Scientist: The binder covers a patch of strands, loops and a little helix on thiazole synthase from Alphaproteobacteria, where hydrophobic side chains lie among glutamates.

The target sequence is MTQDPGKGVMINGEHRRVAEGTSIAQMIADIGLDPAKVAVERNLEIVPRSTFGEVMVEDGDEFEIVHFVGGG

The starting antibody Fv is VH: EVQLVQSGAEVKKPGSSVKVSCKASGYTSTKFVMNWVRQAPGQGLEWMGEINTYKDETFYAQKFQGRVTITADKSTSTAYMELSSLRSEDTAVYYCARKDGEKPSLGGLHYWGQGTTVTVSS VL: DIQMTQSPSSLSASVGDRVTITCRISENNDSLVAWYQQKPGKAPKLLIYANTFLADGVPSRFSGSGSGTDFTLTISSLQPEDFATYYCQHVLNHPRTFGQGTKLEIK

The predicted pose of the binder on its target:
Amino acid sequence: MTQDPGKGVMINGEHRRVAEGTSIAQMIADIGLDPAKVAVERNLEIVPRSTFGEVMVEDGDEFEIVHFVGGG
Amino acid sequence: EVQLVQSGAEVKKPGSSVKVSCKASGYTSTKFVMNWVRQAPGQGLEWMGEINTYKDETFYAQKFQGRVTITADKSTSTAYMELSSLRSEDTAVYYCARKDGEKPSLGGLHYWGQGTTVTVSS
Amino acid sequence: DIQMTQSPSSLSASVGDRVTITCRISENNDSLVAWYQQKPGKAPKLLIYANTFLADGVPSRFSGSGSGTDFTLTISSLQPEDFATYYCQHVLNHPRTFGQGTKLEIK
């Protein structure tokens, strides 16, 4: 059986595994959030929303994801 | 609780350099982003630059490019800001500041050092 | 470098007033702004992060709003301890430029 090479990451303090070659946009969608409605901090650095499809998840990444809600 | 303690006040002559330290305590991570912000007497806050120790990346405001060097020692949780070729206009309070490591701050600077006064006089 | 322009530069108000301070960014780039309060002789204190989120321990009379290039900080009912200088900061990209500040004084 081949090993799954996936990436181990932290998302809002919880450990998760994501498939190799996963973009931040794919990761956000996989956890059930709309990429257009979140802000992401990766390793203490804000990721511009326009780059979510280009930035790949790497092993050991630490993400903080905040969902913007409409109306207060 | 995170505390940032900066080195003491300095009096410098024009043309010299100053190196201010900022030591973090009360937390466990060796990875951080440290910002440096200065404030001249009676003036506003001025962002100078930052270091992100995840990838040893530094970024500087254009105004300070070539005169400022920001470094860090992860083993002691200490960051340093060195400003060279000092002029009287560099007289200011220099702050270090960082994000909250436990909660999303999305670039907000939750913790600030006490400030280091640097006076440049002939 | 990104420029942040606050208005007004200074403001006189009375306890109980509703106060609004605005901050305009020179370029639209996903629009993440932080707001700070600073009292004389003290380091700044974070009030609002990511445009609208209240930092821990900040009273609910403070709120943030805005998108695109225009952002506001609002104090719904001014208290004596709110007389201070307020700064916005661009936080999405580098440089992390501060606005020039708004000094809020008692009338």

Colleague: Binder residues carry HC or LC, for heavy or light chain, and are numbered sequentially along each; other residues are the target's. All structures and outcomes here are computed, with none tested experimentally.

Scientist: The first step is HC G107A, where the glycine backbone hydrogen-bonds to Glu41. What happens?

Colleague: No change is predicted. Alanine loses that bond and only grazes Glu41 and Ile46. HC Lys31 gains a salt bridge to Glu62, perhaps compensating.

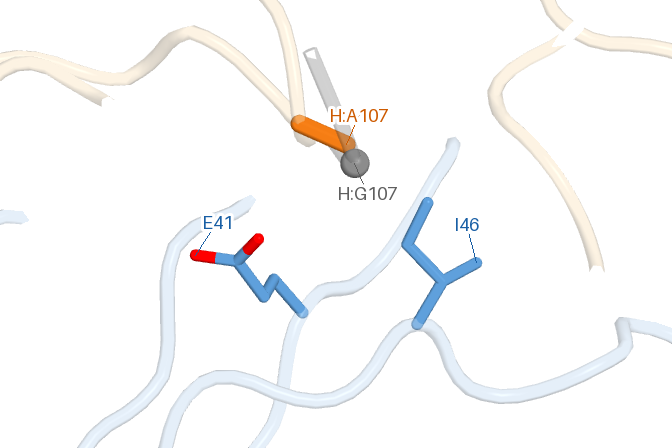
HC G107A near Glu41 and Ile46, with old side chains gray, new ones orange and target residues blue. Throughout, dashed lines are the polar contacts of just the one model drawn; the discussion ignores those that don't recur across predictions.

Scientist: What about HC P104Y/LC N93W? The proline rests on Glu64 and Val66, and the asparagine brushes Pro48.

Colleague: The prediction stays level. Tyrosine meets Leu44 and Glu64, and tryptophan lies against Pro48, so bulk seems tolerated without being rewarded.

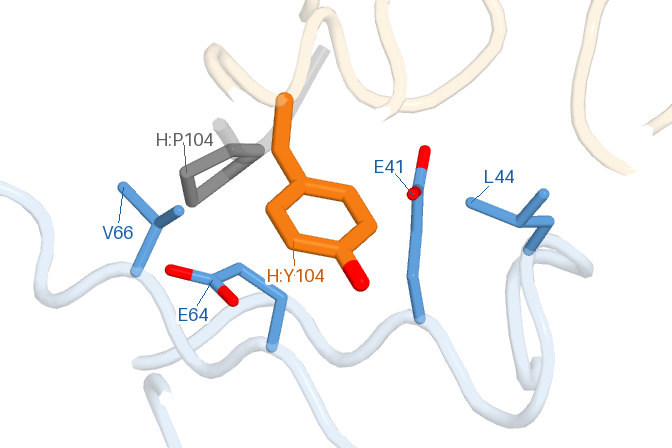
HC P104Y beside Leu44, Glu64 and Val66.

Scientist: Next is HC L106D/LC A50F. The leucine sits against Ala39, Glu41, Ile46 and Val66; the alanine touches Phe68.

Colleague: That is a predicted loss, with no reliable binding arrangement. Aspartate probably suits this largely hydrophobic spot beside Glu41 poorly, though the phenylalanine could also interfere.

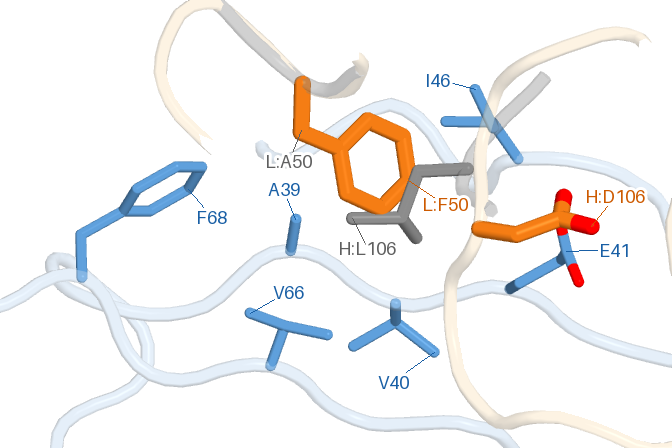
HC L106D/LC A50F laid onto the parent pose, near Glu41, Ile46, Val66 and Phe68.

Scientist: And HC P104K/L106R, replacing the proline and leucine that both touch Val66?

Colleague: Again a predicted loss, and the binder's placement is uncertain. Both pairs put a charge at HC 106, which suggests that it needs a hydrophobic residue, although neither isolates it.

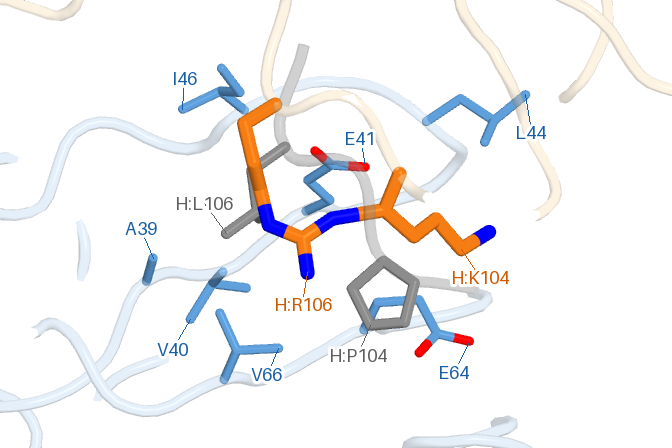
HC P104K/L106R around Glu41, Ile46, Glu64 and Val66.

Scientist: In HC N52S/S105W, the asparagine hydrogen-bonds to the Asn43 backbone, while the serine has no lasting contact.

Colleague: The pair brings a predicted loss and no dependable model of the complex. Serine may be too short for that bond, or tryptophan may crowd the loop.

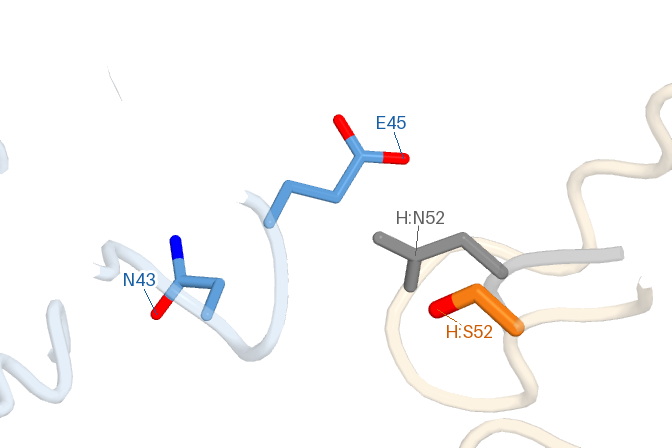
HC N52S near Asn43 and Glu45.

Scientist: How does HC N52R/S105A fare at those same positions?

Colleague: It is predicted to match the parent sequence. Arginine trades the backbone bond for a salt bridge to Glu45, and alanine stays clear of the target. The asparagine is apparently replaceable.

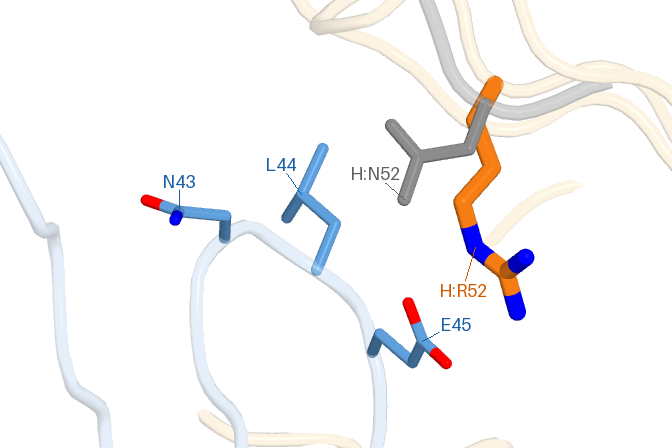
HC N52R beside Asn43, Leu44 and Glu45.

Scientist: Then comes HC K31M/LC H94R. The lysine just reaches Leu44, and the histidine just reaches Glu45.

Colleague: There is neither a predicted gain nor a loss. Methionine remains marginal, while arginine pairs with Glu45. Water may compete too well for that salt bridge to matter.

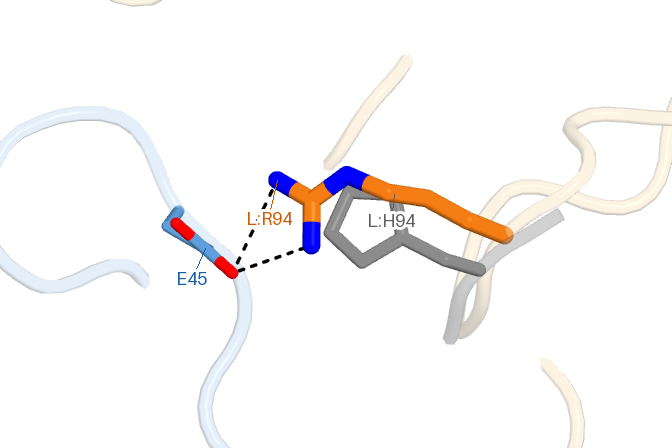
LC H94R with Glu45.

Scientist: HC Y54F removes a hydroxyl. The tyrosine lies on Asn43 and Leu44 and hydrogen-bonds to Glu62.

Colleague: This gives a predicted gain and becomes the parent sequence. Phenylalanine contacts all three, HC Lys31 bridges to Glu62, and HC Lys55 is no longer close to the like-charged Arg42. Removing the hydroxyl may ease burial and free Glu62 for a charged partner.

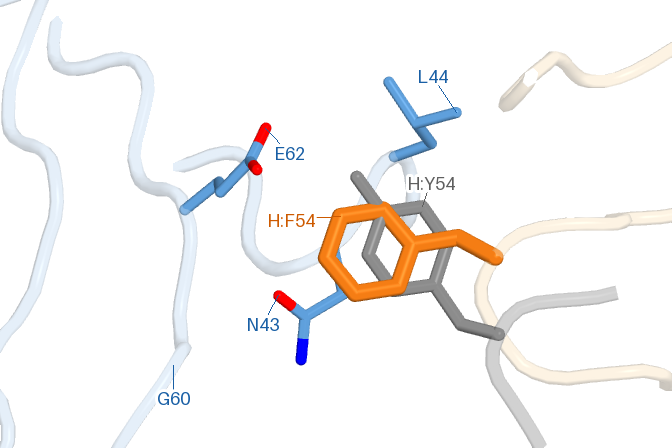
HC Y54F among Asn43, Leu44 and Glu62.

Scientist: What of LC F53W/L92T? The phenylalanine covers Val66 and Phe68, the leucine Ile46 and Pro48.

Colleague: The predicted result is a draw. Tryptophan keeps Val66 but exchanges Phe68 for His67, bonding to its backbone. Threonine retains both of leucine's contacts. The two effects could be small or could cancel.

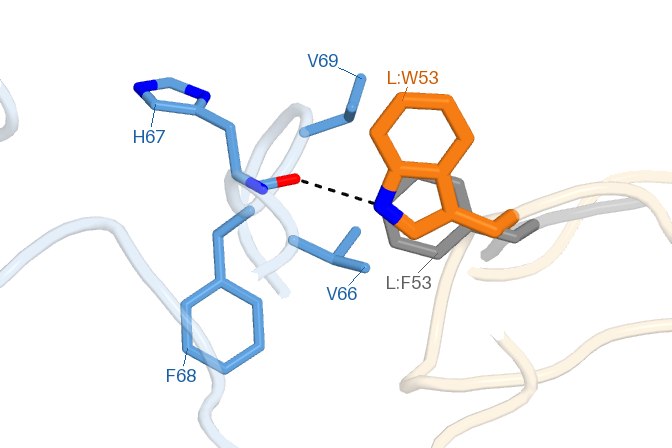
LC F53W near Val66, His67 and Phe68.

Scientist: LC S31Y replaces a serine with no persistent target contact.

Colleague: The prediction is unchanged. Tyrosine finds no partner either, presumably because it lies outside the interface.

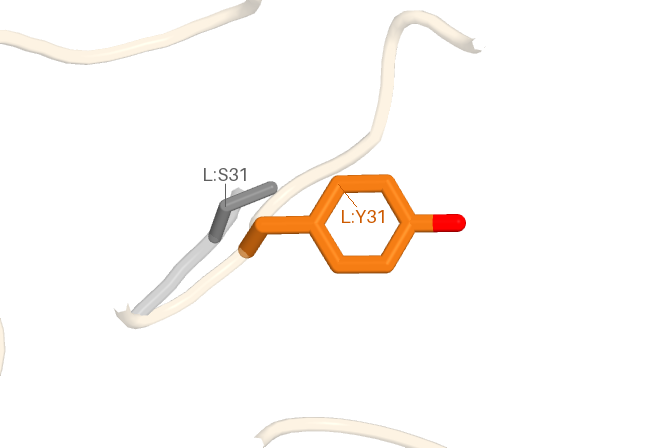
LC S31Y, with no target residue close enough to draw.

Scientist: Now take HC K103R/LC L92T. The lysine makes no regular contact, and the leucine still covers Ile46 and Pro48.

Colleague: A predicted gain makes this the parent sequence. Arginine stays off the target, threonine keeps both contacts, and LC Val91 now reaches Ile46. The smaller threonine may let its neighbour approach, but neither replacement can be credited alone.

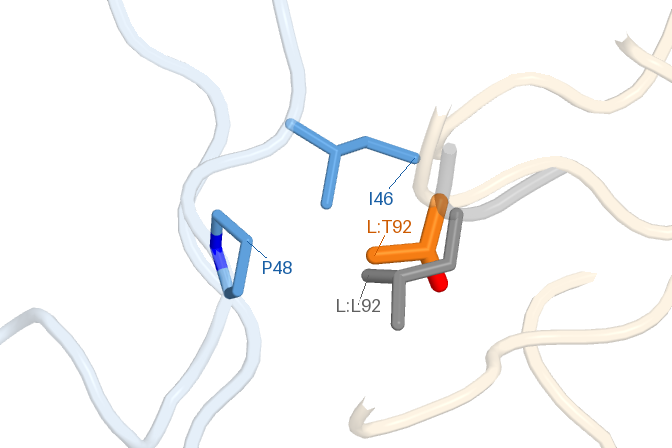
LC L92T against Ile46 and Pro48.

Scientist: What does LC F53W do by itself, replacing the ring on Val66 and Phe68?

Colleague: It produces a predicted loss. Tryptophan touches Val66, His67 and Val69 and bonds to the His67 backbone, but both it and LC Ala50 lose Phe68. That packing may be worth more than the new bond, and the threonine may have masked its cost earlier.

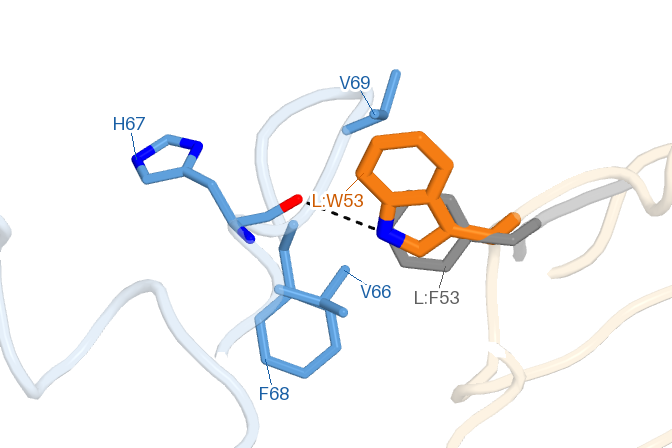
LC F53W beside Val66, His67, Phe68 and Val69.

Scientist: Consider HC K55N/LC D30H. The lysine now touches Asn43 and bridges to Glu45. The aspartate contacts Pro48 and hydrogen-bonds to both the side chain and backbone of Ser50.

Colleague: Together they give a predicted loss. Asparagine loses touch with the target, and histidine bonds to Arg49 instead of Ser50. Either lost interaction could be responsible.

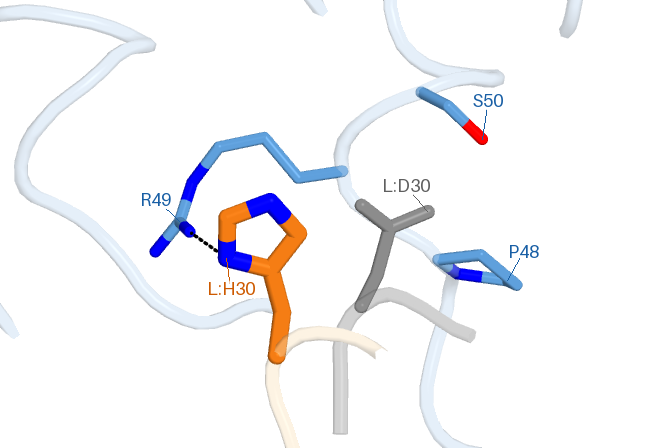
LC D30H near Pro48, Arg49 and Ser50.

Scientist: And HC K55N alone, replacing the lysine on Asn43 and Glu45?

Colleague: No real difference is predicted. The salt bridge goes, but so does the unfavorable closeness of HC Glu57 to Glu45. This points to the histidine as the likely cause of the previous loss.

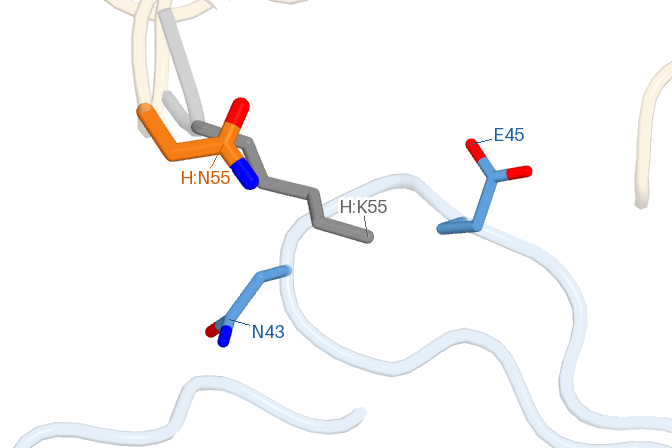
HC K55N with Asn43 and Glu45.

Scientist: HC F54Y restores the hydroxyl to the ring on Asn43, Leu44 and Glu62.

Colleague: The outcome is a predicted loss, despite hydrogen bonds to Asn43, Glu62 and the Gly60 backbone. Those bonds may not repay stripping water from the hydroxyl, and light-chain contacts with Phe68 and Ile46 also disappear.

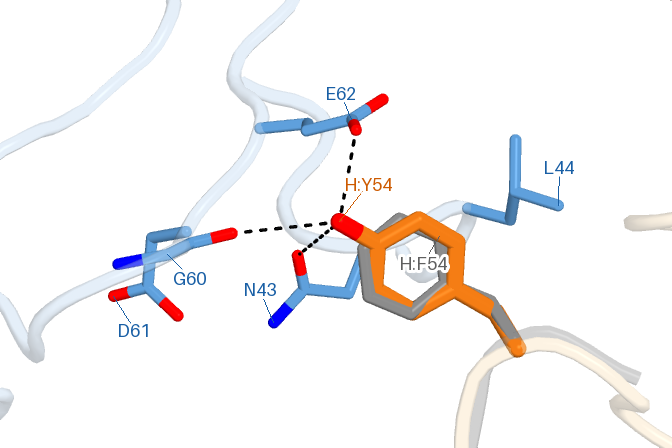
HC F54Y among Asn43, Leu44, Gly60 and Glu62.

Scientist: What about HC K55S/LC D30L, replacing the partners of Glu45 and Ser50?

Colleague: These come out as a predicted loss. Serine has no stable contact, and leucine merely leans on Arg49. Since the lysine seems dispensable, the missing aspartate bonds are the likelier cause.

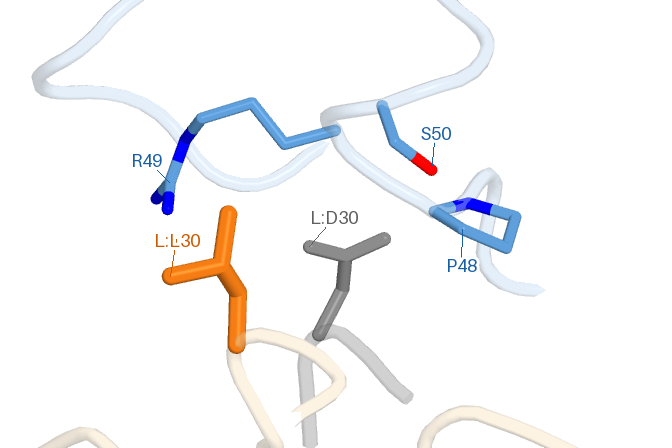
LC D30L beside Pro48, Arg49 and Ser50.

Scientist: LC D30I/F53Y changes the aspartate at Ser50 and the ring on Val66 and Phe68.

Colleague: Here the predicted loss is large, and no trustworthy pose emerges. Isoleucine cannot make aspartate's side-chain bonds, and tyrosine adds polarity at a hydrophobic contact. Both may contribute.

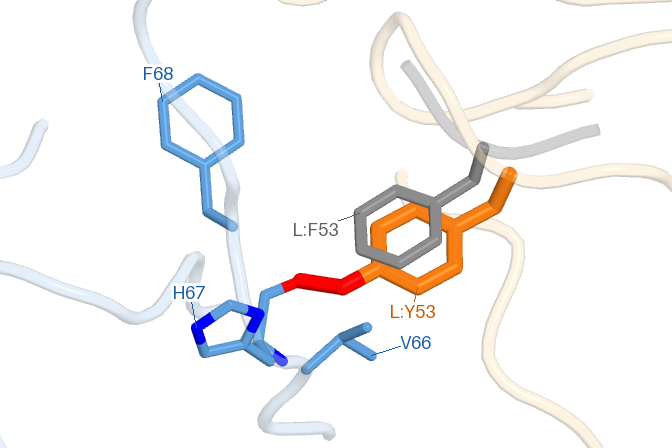
LC F53Y near Val66, His67 and Phe68.

Scientist: And HC F54I/P104K? The phenylalanine contacts Asn43, Leu44 and Glu62, and the proline now touches only Val66.

Colleague: This is a predicted gain and is carried forward. Isoleucine keeps Asn43 and Leu44, while lysine lies along Glu64 and Val66 and bonds to the Ile65 backbone. Its long, positively tipped chain plausibly suits that surface, though the credit cannot be divided. Its presence here also suggests that arginine drove the loss with HC P104K/L106R.

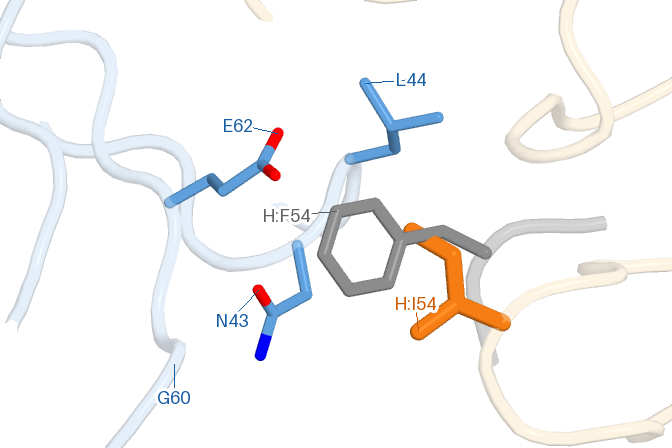
HC F54I near Asn43, Leu44 and Glu62.

Scientist: Which design is best overall?

Colleague: That one, combining HC Y54I/K103R/P104K with LC L92T. It shows a large predicted gain over the start, with moderate confidence in its interface.

Its sequence is VH: EVQLVQSGAEVKKPGSSVKVSCKASGYTSTKFVMNWVRQAPGQGLEWMGEINTIKDETFYAQKFQGRVTITADKSTSTAYMELSSLRSEDTAVYYCARKDGERKSLGGLHYWGQGTTVTVSS VL: DIQMTQSPSSLSASVGDRVTITCRISENNDSLVAWYQQKPGKAPKLLIYANTFLADGVPSRFSGSGSGTDFTLTISSLQPEDFATYYCQHVTNHPRTFGQGTKLEIK

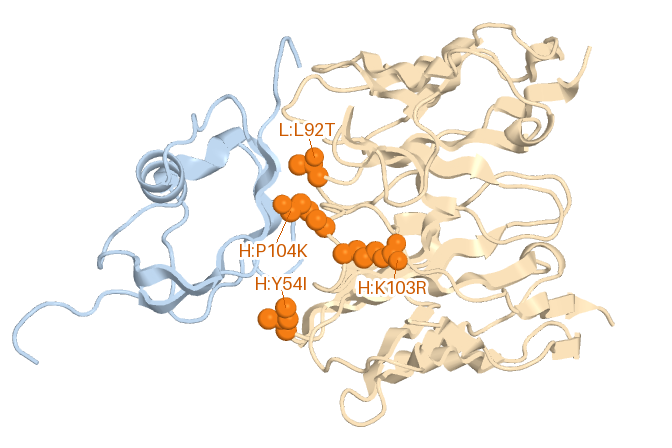
The final complex, with the target pale blue, the binder pale orange and side chains that differ from the start as orange spheres.

Scientist: So what does this target want from a binder?

Colleague: The predictions favor hydrophobic side chains at three places: leucine at HC 106 on Ala39, Ile46 and Val66, phenylalanine at LC 53 on Val66 and Phe68, and isoleucine or phenylalanine at HC 54 on Asn43 and Leu44. They also favor aspartate at LC 30, which finally bridges to Arg49 and bonds to the Ser50 backbone.

Threonine at LC 92 and lysine at HC 104 fit well, though each gains only in a pair. HC Lys99 and HC Lys31 complement Glu41 and Glu62, whereas extra salt bridges to Glu45 bring no evident benefit. The predictions argue against charge at HC 106, tyrosine at HC 54, tryptophan at LC 53 and giving up LC Asp30. An added hydrogen bond does not appear to help when it comes at the expense of hydrophobic packing.